Side-chain changes in a minibinder against a copper transporter protein

A loop tryptophan, flanked by a serine and a proline, is the most distinctive residue of this site on the copper ABC transporter substrate-binding protein of Rouxiella aceris. All structures and outcomes here reflect a computational model's view of the interface, not laboratory measurement.

Target sequence: MRRLIQVALIACSLTTIFSVQAAEQAASSAAQQQLVQAQGVVKEIDYQNSKVSIAHQAIPAISWPAMTMRFTFASASQLSAIKVGDQVNFSFVQQGPLAVLKNIAVKN

Starting binder: SRLRIKRLIARTRRFIREMRATGLQGNPTYRMFYRIFRAILEAAEARLAAAEAAGEEDGGGEYPLDDLEYSFANQRKAFLAFLARVRAQ

Computed backbone of the complex, before any changes:
Amino acid sequence: MRRLIQVALIACSLTTIFSVQAAEQAASSAAQQQLVQAQGVVKEIDYQNSKVSIAHQAIPAISWPAMTMRFTFASASQLSAIKVGDQVNFSFVQQGPLAVLKNIAVKN
Amino acid sequence: SRLRIKRLIARTRRFIREMRATGLQGNPTYRMFYRIFRAILEAAEARLAAAEAAGEEDGGGEYPLDDLEYSFANQRKAFLAFLARVRAQ
């Protein structure tokens, strides 16, 4: 319980002193991440750590070259139709230190 | 543990210094990686500060420590691949 409360206070402390924490929270909310669309080939799925590795094509909108990156997924159900080797269309947001998967589907 | 957090902070600070020494600050791909490593560092620093304030080995935080370590390792590999490509040109 303390760890969950500390995480909430750091990330979403709307009930604490408004001056500093509200500014930090507002900046985080205002910087809500742009959804990035991308294409690539699934290289590895690590279900234990909720990571999918994708060798993606260049993404000029965020100045990413073609490379292999790991994306965090929220639920294994997002990947139910996906296997290693699939060509995929996917979307993600950069959420601070993590690239968080939003959608993924086999490319037709 | 606080030692794991401190290690991540030290490694991330060192890598940022190494990145800056490449002289690629004008390159948009460099700037993308720089922002990501700064986010890792700031999250790890916040985690350490929370641990010290609470008198605990781990203060928790928005991101699990394993995820910060994994992001550091992944992004470091990606940056080094980018750097090798630029140097080969």

Binder helices 2 and 3 lie across two target segments, S63 to R70, which includes that tryptophan (W64), and Q94 to L98. Each design is compared with the template, the best binder so far. Changed positions always belong to the binder.

(1) M to R at position 32 comes with Q to M at position 75. The original methionine contacts target W64, and the glutamine grazes target M69. Predicted affinity is much higher, and this design becomes the template. The binder shifts, setting R32 against target I62 and M75 against target W64 and M69. Either change could be responsible.

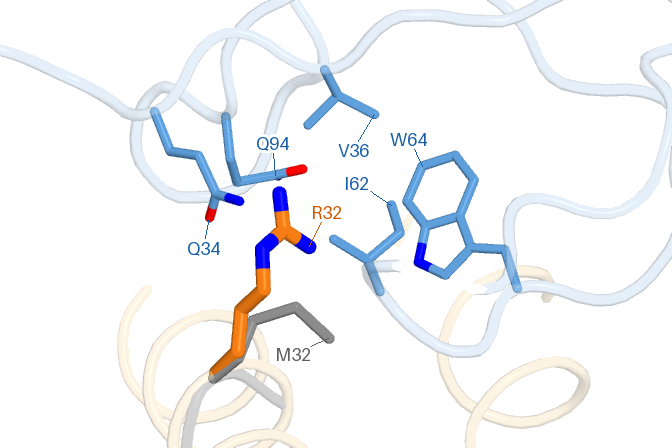
M to R at position 32, old binder overlaid on the new pose, with the old side chain gray, the new orange, and target residues including I62 and W64 blue. Only one of the repeated predictions is pictured each time, with dashes for its possible hydrogen bonds; the description keeps to bonds found in a majority of the models.

(2) I to V at position 36 and L to N at position 68 alter residues touching target Q94 and P97, respectively. The design underperforms badly in silico. V36 still reaches Q94, but N68 hardly meets P97, and binder Y63 loses target P97 and L98. Thinner hydrophobic cover on this proline is a plausible cause.

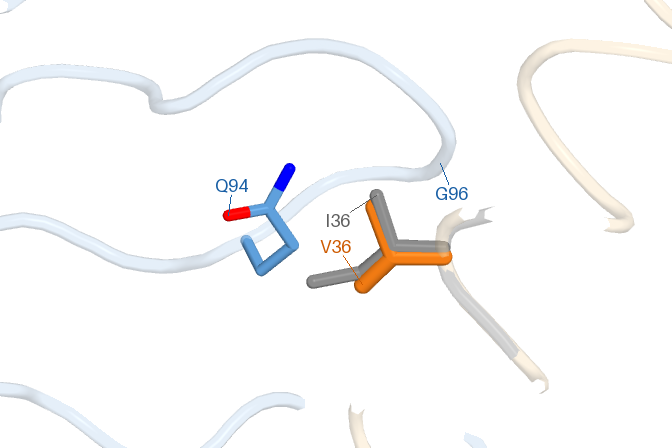
I to V at position 36, with target Q94 and G96.

(3) A to M at position 81 enlarges a helix 3 residue resting on target P65. Predicted affinity is much lower. The methionine contacts target M67 instead, and contacts gained elsewhere do not compensate. A small side chain may fit best against the proline.

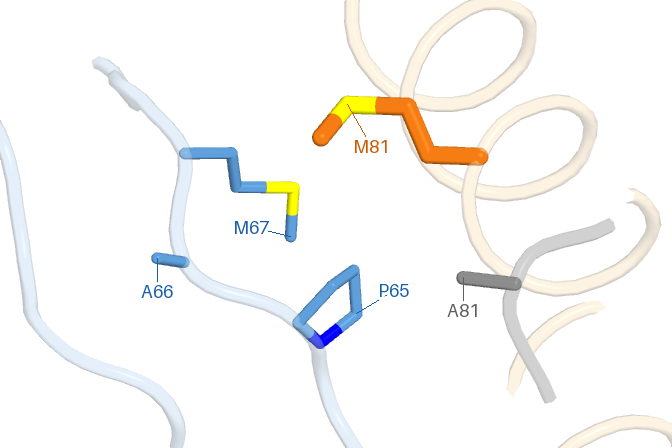
A to M at position 81, with target P65, A66 and M67.

(4) R to N at position 32 accompanies A to L at position 39. The arginine touches target I62, and the alanine target G96 and P97. In silico, the pair falls far below the template. N32 hydrogen-bonds to the I62 backbone, while L39 keeps alanine's partners. Lost reach at 32 or crowding at 39 could be the cause.

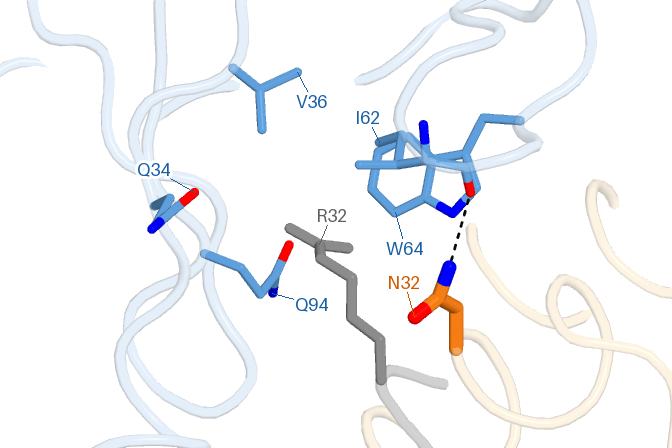
R to N at position 32, with target I62 and W64.

(5) F to G at position 33 removes a helix 2 ring that lies against target W64. Predicted affinity is lower. Glycine makes no lasting target contact, so lost aromatic packing is the likely cost, perhaps along with a less stable helix.

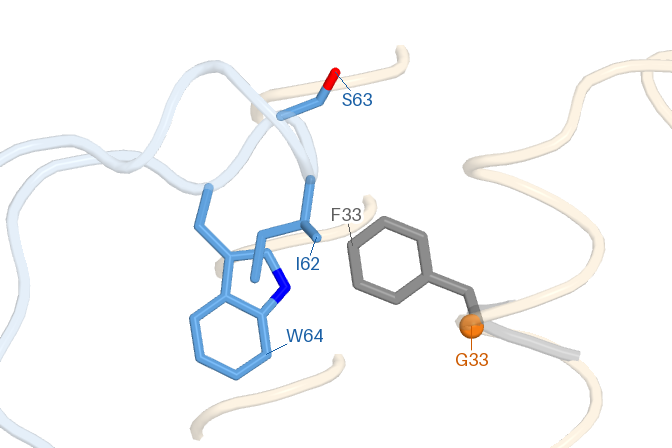
F to G at position 33, with target I62, S63 and W64.

(6) N to Y at position 74 replaces a helix 3 residue touching target M67 and M69. Predicted affinity is essentially unchanged, and the template stays. The tyrosine spans target T68 to R70, and binder P28 and T29 gain contacts, but binder M75 leaves target W64 and binder A81 leaves target P65. These effects may cancel.

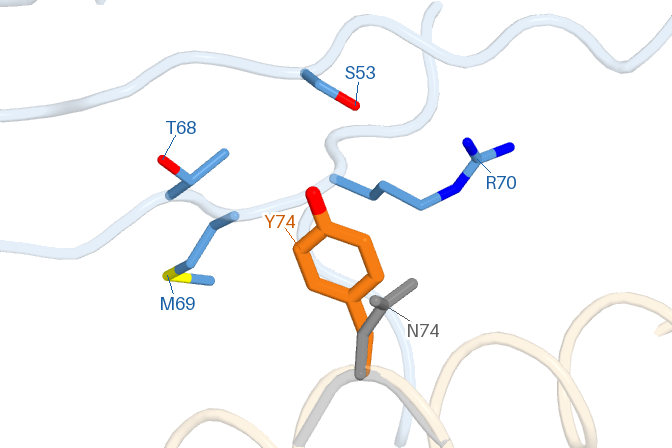
N to Y at position 74, overlaid, with target T68, M69 and R70.

(7) Y to F at position 63 removes the hydroxyl from a loop residue covering target P97 and L98. The design underperforms by a wide margin in silico. Phenylalanine keeps both partners, so the contacts do not explain the hydroxyl's apparent importance.

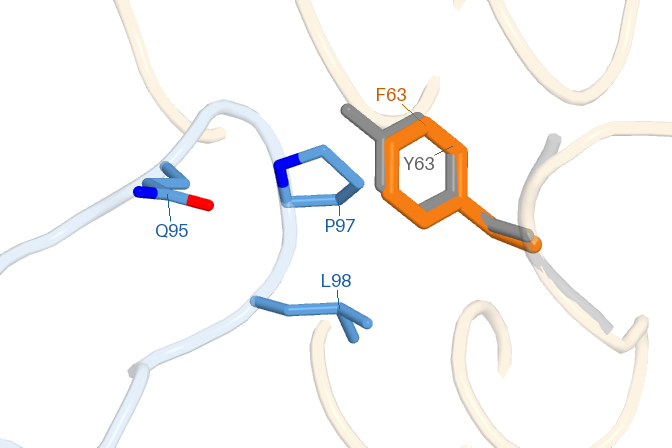
Y to F at position 63, with target Q95, P97 and L98.

(8) F to I at position 33 and L to Q at position 68 replace residues contacting target W64 and P97, respectively. The result is a much lower predicted affinity. I33 still meets W64, but Q68 disengages and binder Y63 loses target P97 and L98. The parallel with design 2 suggests that L68 supports this patch, although neither design isolates it.

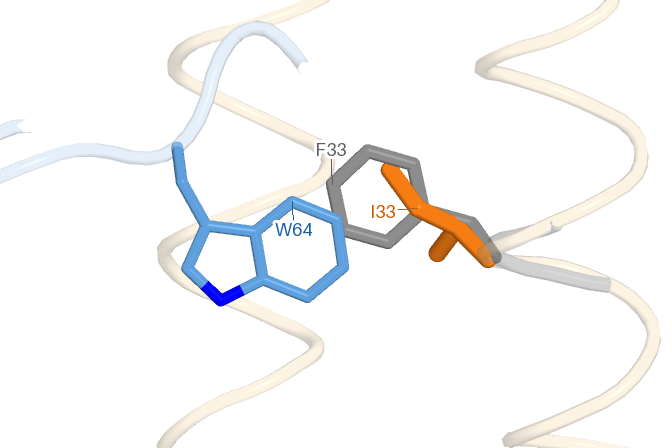
F to I at position 33, overlaid, with target W64.

(9) Y to K at position 70 joins F to I at position 82. The old rings contact target R70 and S63, respectively. Predicted affinity drops sharply. I82 touches target S63 and P65, K70 has no stable partner, and other helix 3 contacts disappear. Charge repulsion between the lysine and target R70 may contribute.

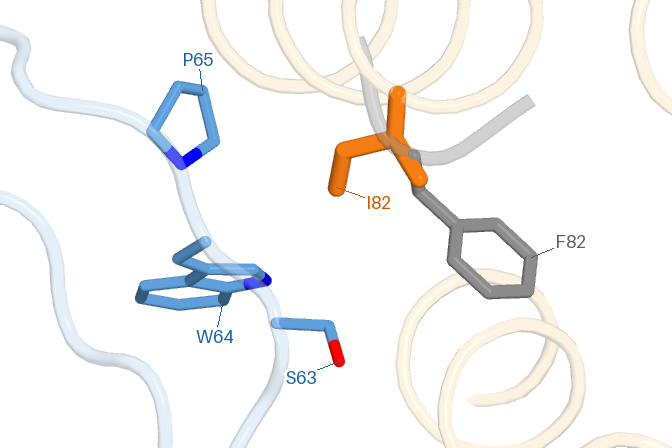
F to I at position 82, with target S63, W64 and P65.

(10) F to A at position 33 and Y to D at position 63 replace one ring on target W64 and another on target P97 and L98. This design greatly underperforms in silico. Neither new residue holds a target contact, probably because both are too short to replace the aromatic packing.

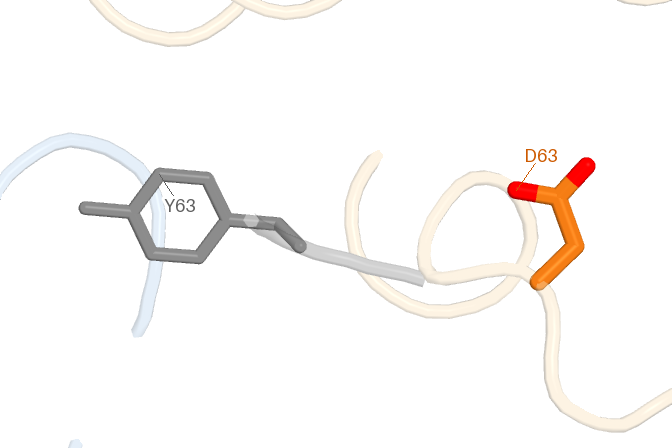
Y to D at position 63, overlaid, with no target residue near enough to draw.

(11) R to I at position 32 puts a branched hydrophobic residue in place of the arginine on target I62. Predicted affinity is far lower. Isoleucine touches both target I62 and W64, so lost contacts are not the explanation. Arginine's length or charge may matter.

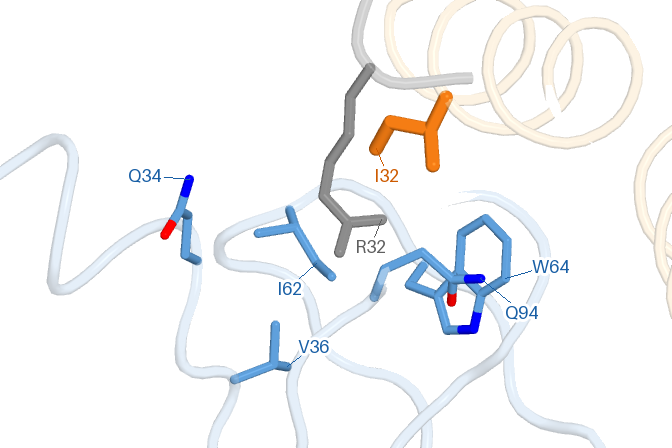
R to I at position 32, with target I62 and W64.

(12) T to I at position 29 alters a helix 2 residue that only brushes target I62 and S63. The design outperforms the template in silico and replaces it. I29 settles against S63, binder R85 gains a hydrogen bond to that serine, and binder Y70 gains one to the target R70 backbone. Better packing may seat both helices more closely.

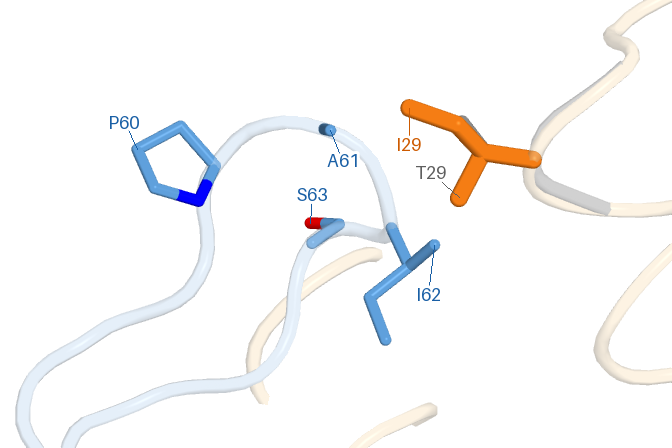
T to I at position 29, overlaid, with target P60 to S63.

(13) R to H at position 32 exchanges the arginine beside target I62 for a ring. Predicted affinity is lower. Histidine keeps that contact and hydrogen-bonds to target W64. It is shorter and mostly neutral, which again suggests a preference for a long, positive side chain.

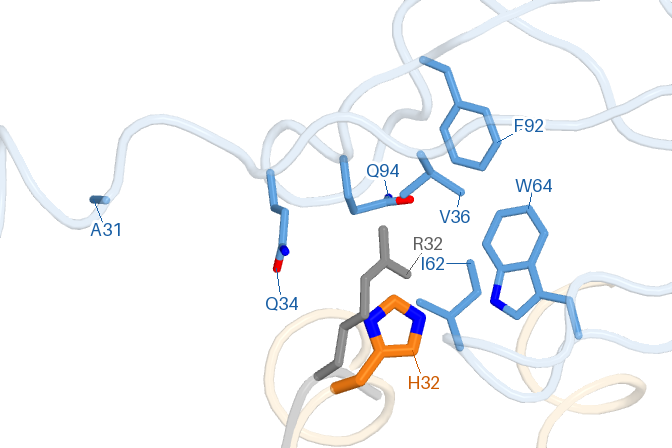
R to H at position 32, with target I62, W64 and F92.

(14) M to Q at position 75 restores the starting residue where methionine contacts target W64 and M69. The design performs about equally in silico, and the template keeps methionine. Q75 retains W64, which binder A78 now also touches. This suggests that the gain in design 1 comes mainly from binder R32.

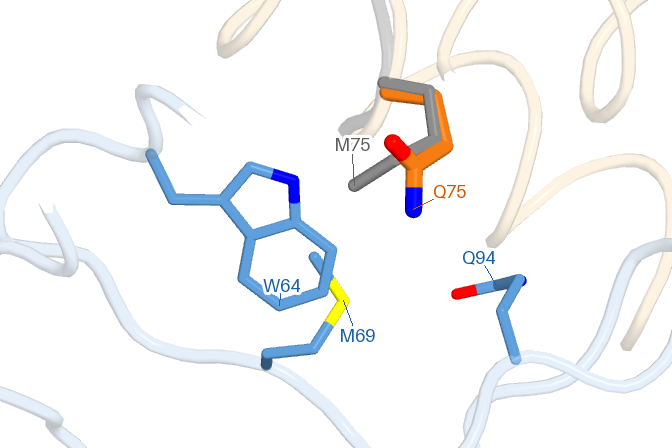
M to Q at position 75, with target W64, M69 and Q94.

(15) F to W at position 33 enlarges the ring against target W64. In silico, the design underperforms. The new ring reaches target S63 too, but hydrogen bonds are lost from binder Y70 to the target T68 and R70 backbone, and from binder R85 to S63. The extra bulk may displace helix 3.

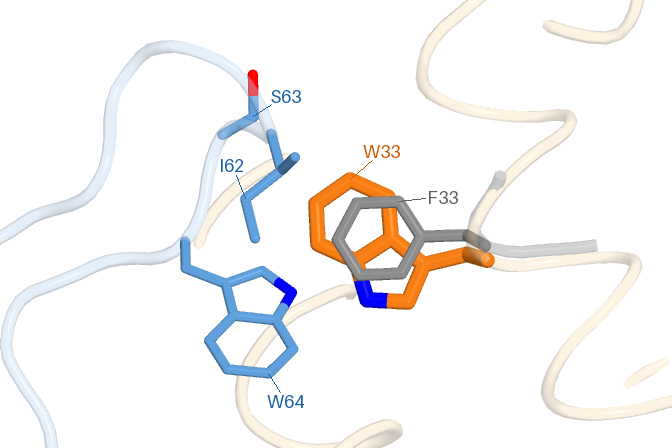
F to W at position 33, with target I62, S63 and W64.

(16) Y to E at position 34 comes with R to Y at position 35. The old tyrosine has no stable target contact, and the arginine skims target S29. Predicted affinity holds level, and neither change is kept. E34 remains unengaged, while Y35 contacts target Q32, Q94 and G96 and hydrogen-bonds to the G96 backbone. These additions appear to bring little net benefit.

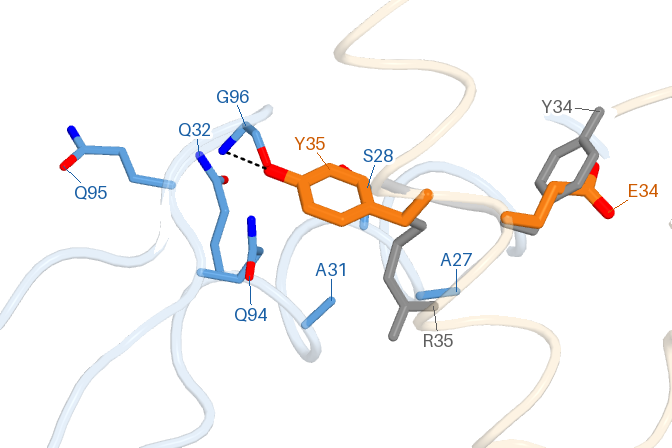
Y to E at position 34 and R to Y at position 35, with target Q32, Q94 and G96.

(17) Y to R at position 34, which lacks a target partner, is paired with M to F at position 75, which touches target W64 and M69. The pair underperforms heavily in silico. R34 stays unengaged, F75 retains only M69, and binder Y70 and R85 lose hydrogen bonds. A rigid ring at 75 may fit poorly, though its effect is not isolated.

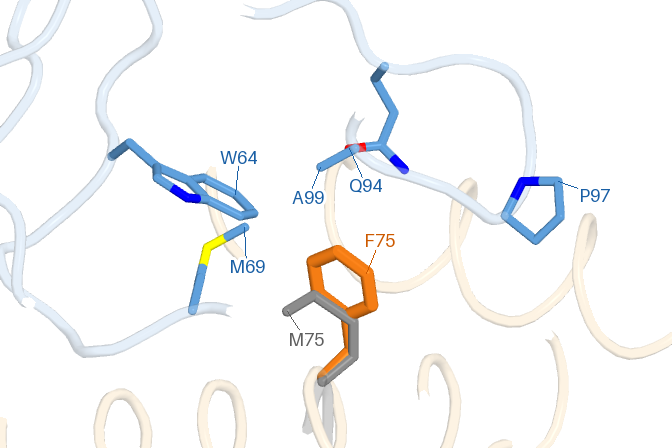
M to F at position 75, overlaid, with target W64 and M69.

(18) Y to W at position 70 accompanies A to L at position 81. The tyrosine lies on target M69 and R70 and hydrogen-bonds to the target backbone at T68 and R70, while the alanine meets target P65. Predicted affinity is much lower. W70 keeps only the R70 packing, L81 stays on P65, and binder R85 loses its bond to the target S63 backbone. Lost hydrogen bonds and bulk at 81 may both contribute.

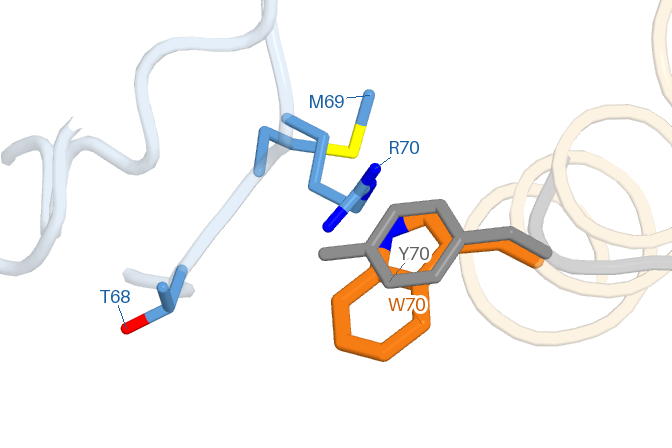
Y to W at position 70, with target T68, M69 and R70.

Design 12 is the best overall, with a confidently modelled interface and much higher predicted affinity than the start. It carries T to I at position 29, M to R at position 32 and Q to M at position 75.

Final binder: SRLRIKRLIARTRRFIREMRATGLQGNPIYRRFYRIFRAILEAAEARLAAAEAAGEEDGGGEYPLDDLEYSFANMRKAFLAFLARVRAQ

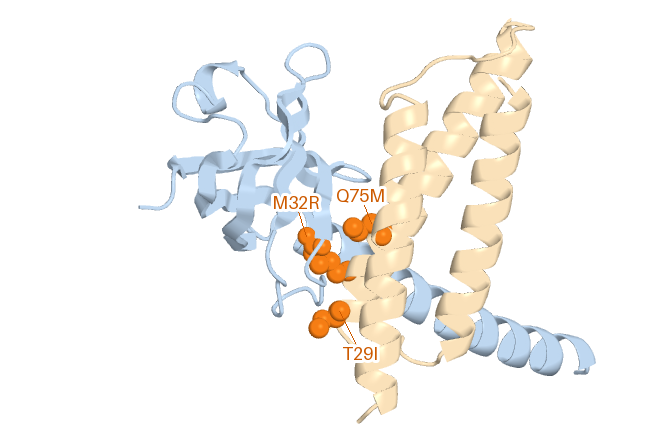
The final complex, with the target pale blue, the binder pale orange and side chains differing from the start as orange spheres.

Along the target loop from I62 to P65, the predictions favor a binder with isoleucine at 29, arginine at 32, phenylalanine at 33 and a small alanine at 81. Over target P97 and L98, they favor tyrosine at 63 and, judging from paired changes, a hydrophobic leucine at 68. Binder Y70 and R85 supply hydrogen bonds whose loss accompanies several poorer designs. Binder D67 forms a salt bridge with target K51, though its contribution is untested. Position 75 accepts flexible methionine or glutamine.

The predictions argue against shortening binder residue 32, removing or enlarging the ring at 33, dropping the hydroxyl at 63 and adding bulk at 81. Less directly, they disfavor polar residues at 68 and replacement of Y70. Extra contacts alone do not reliably raise predicted affinity, so the favored binder fits both target segments while preserving its existing packing and hydrogen bonds.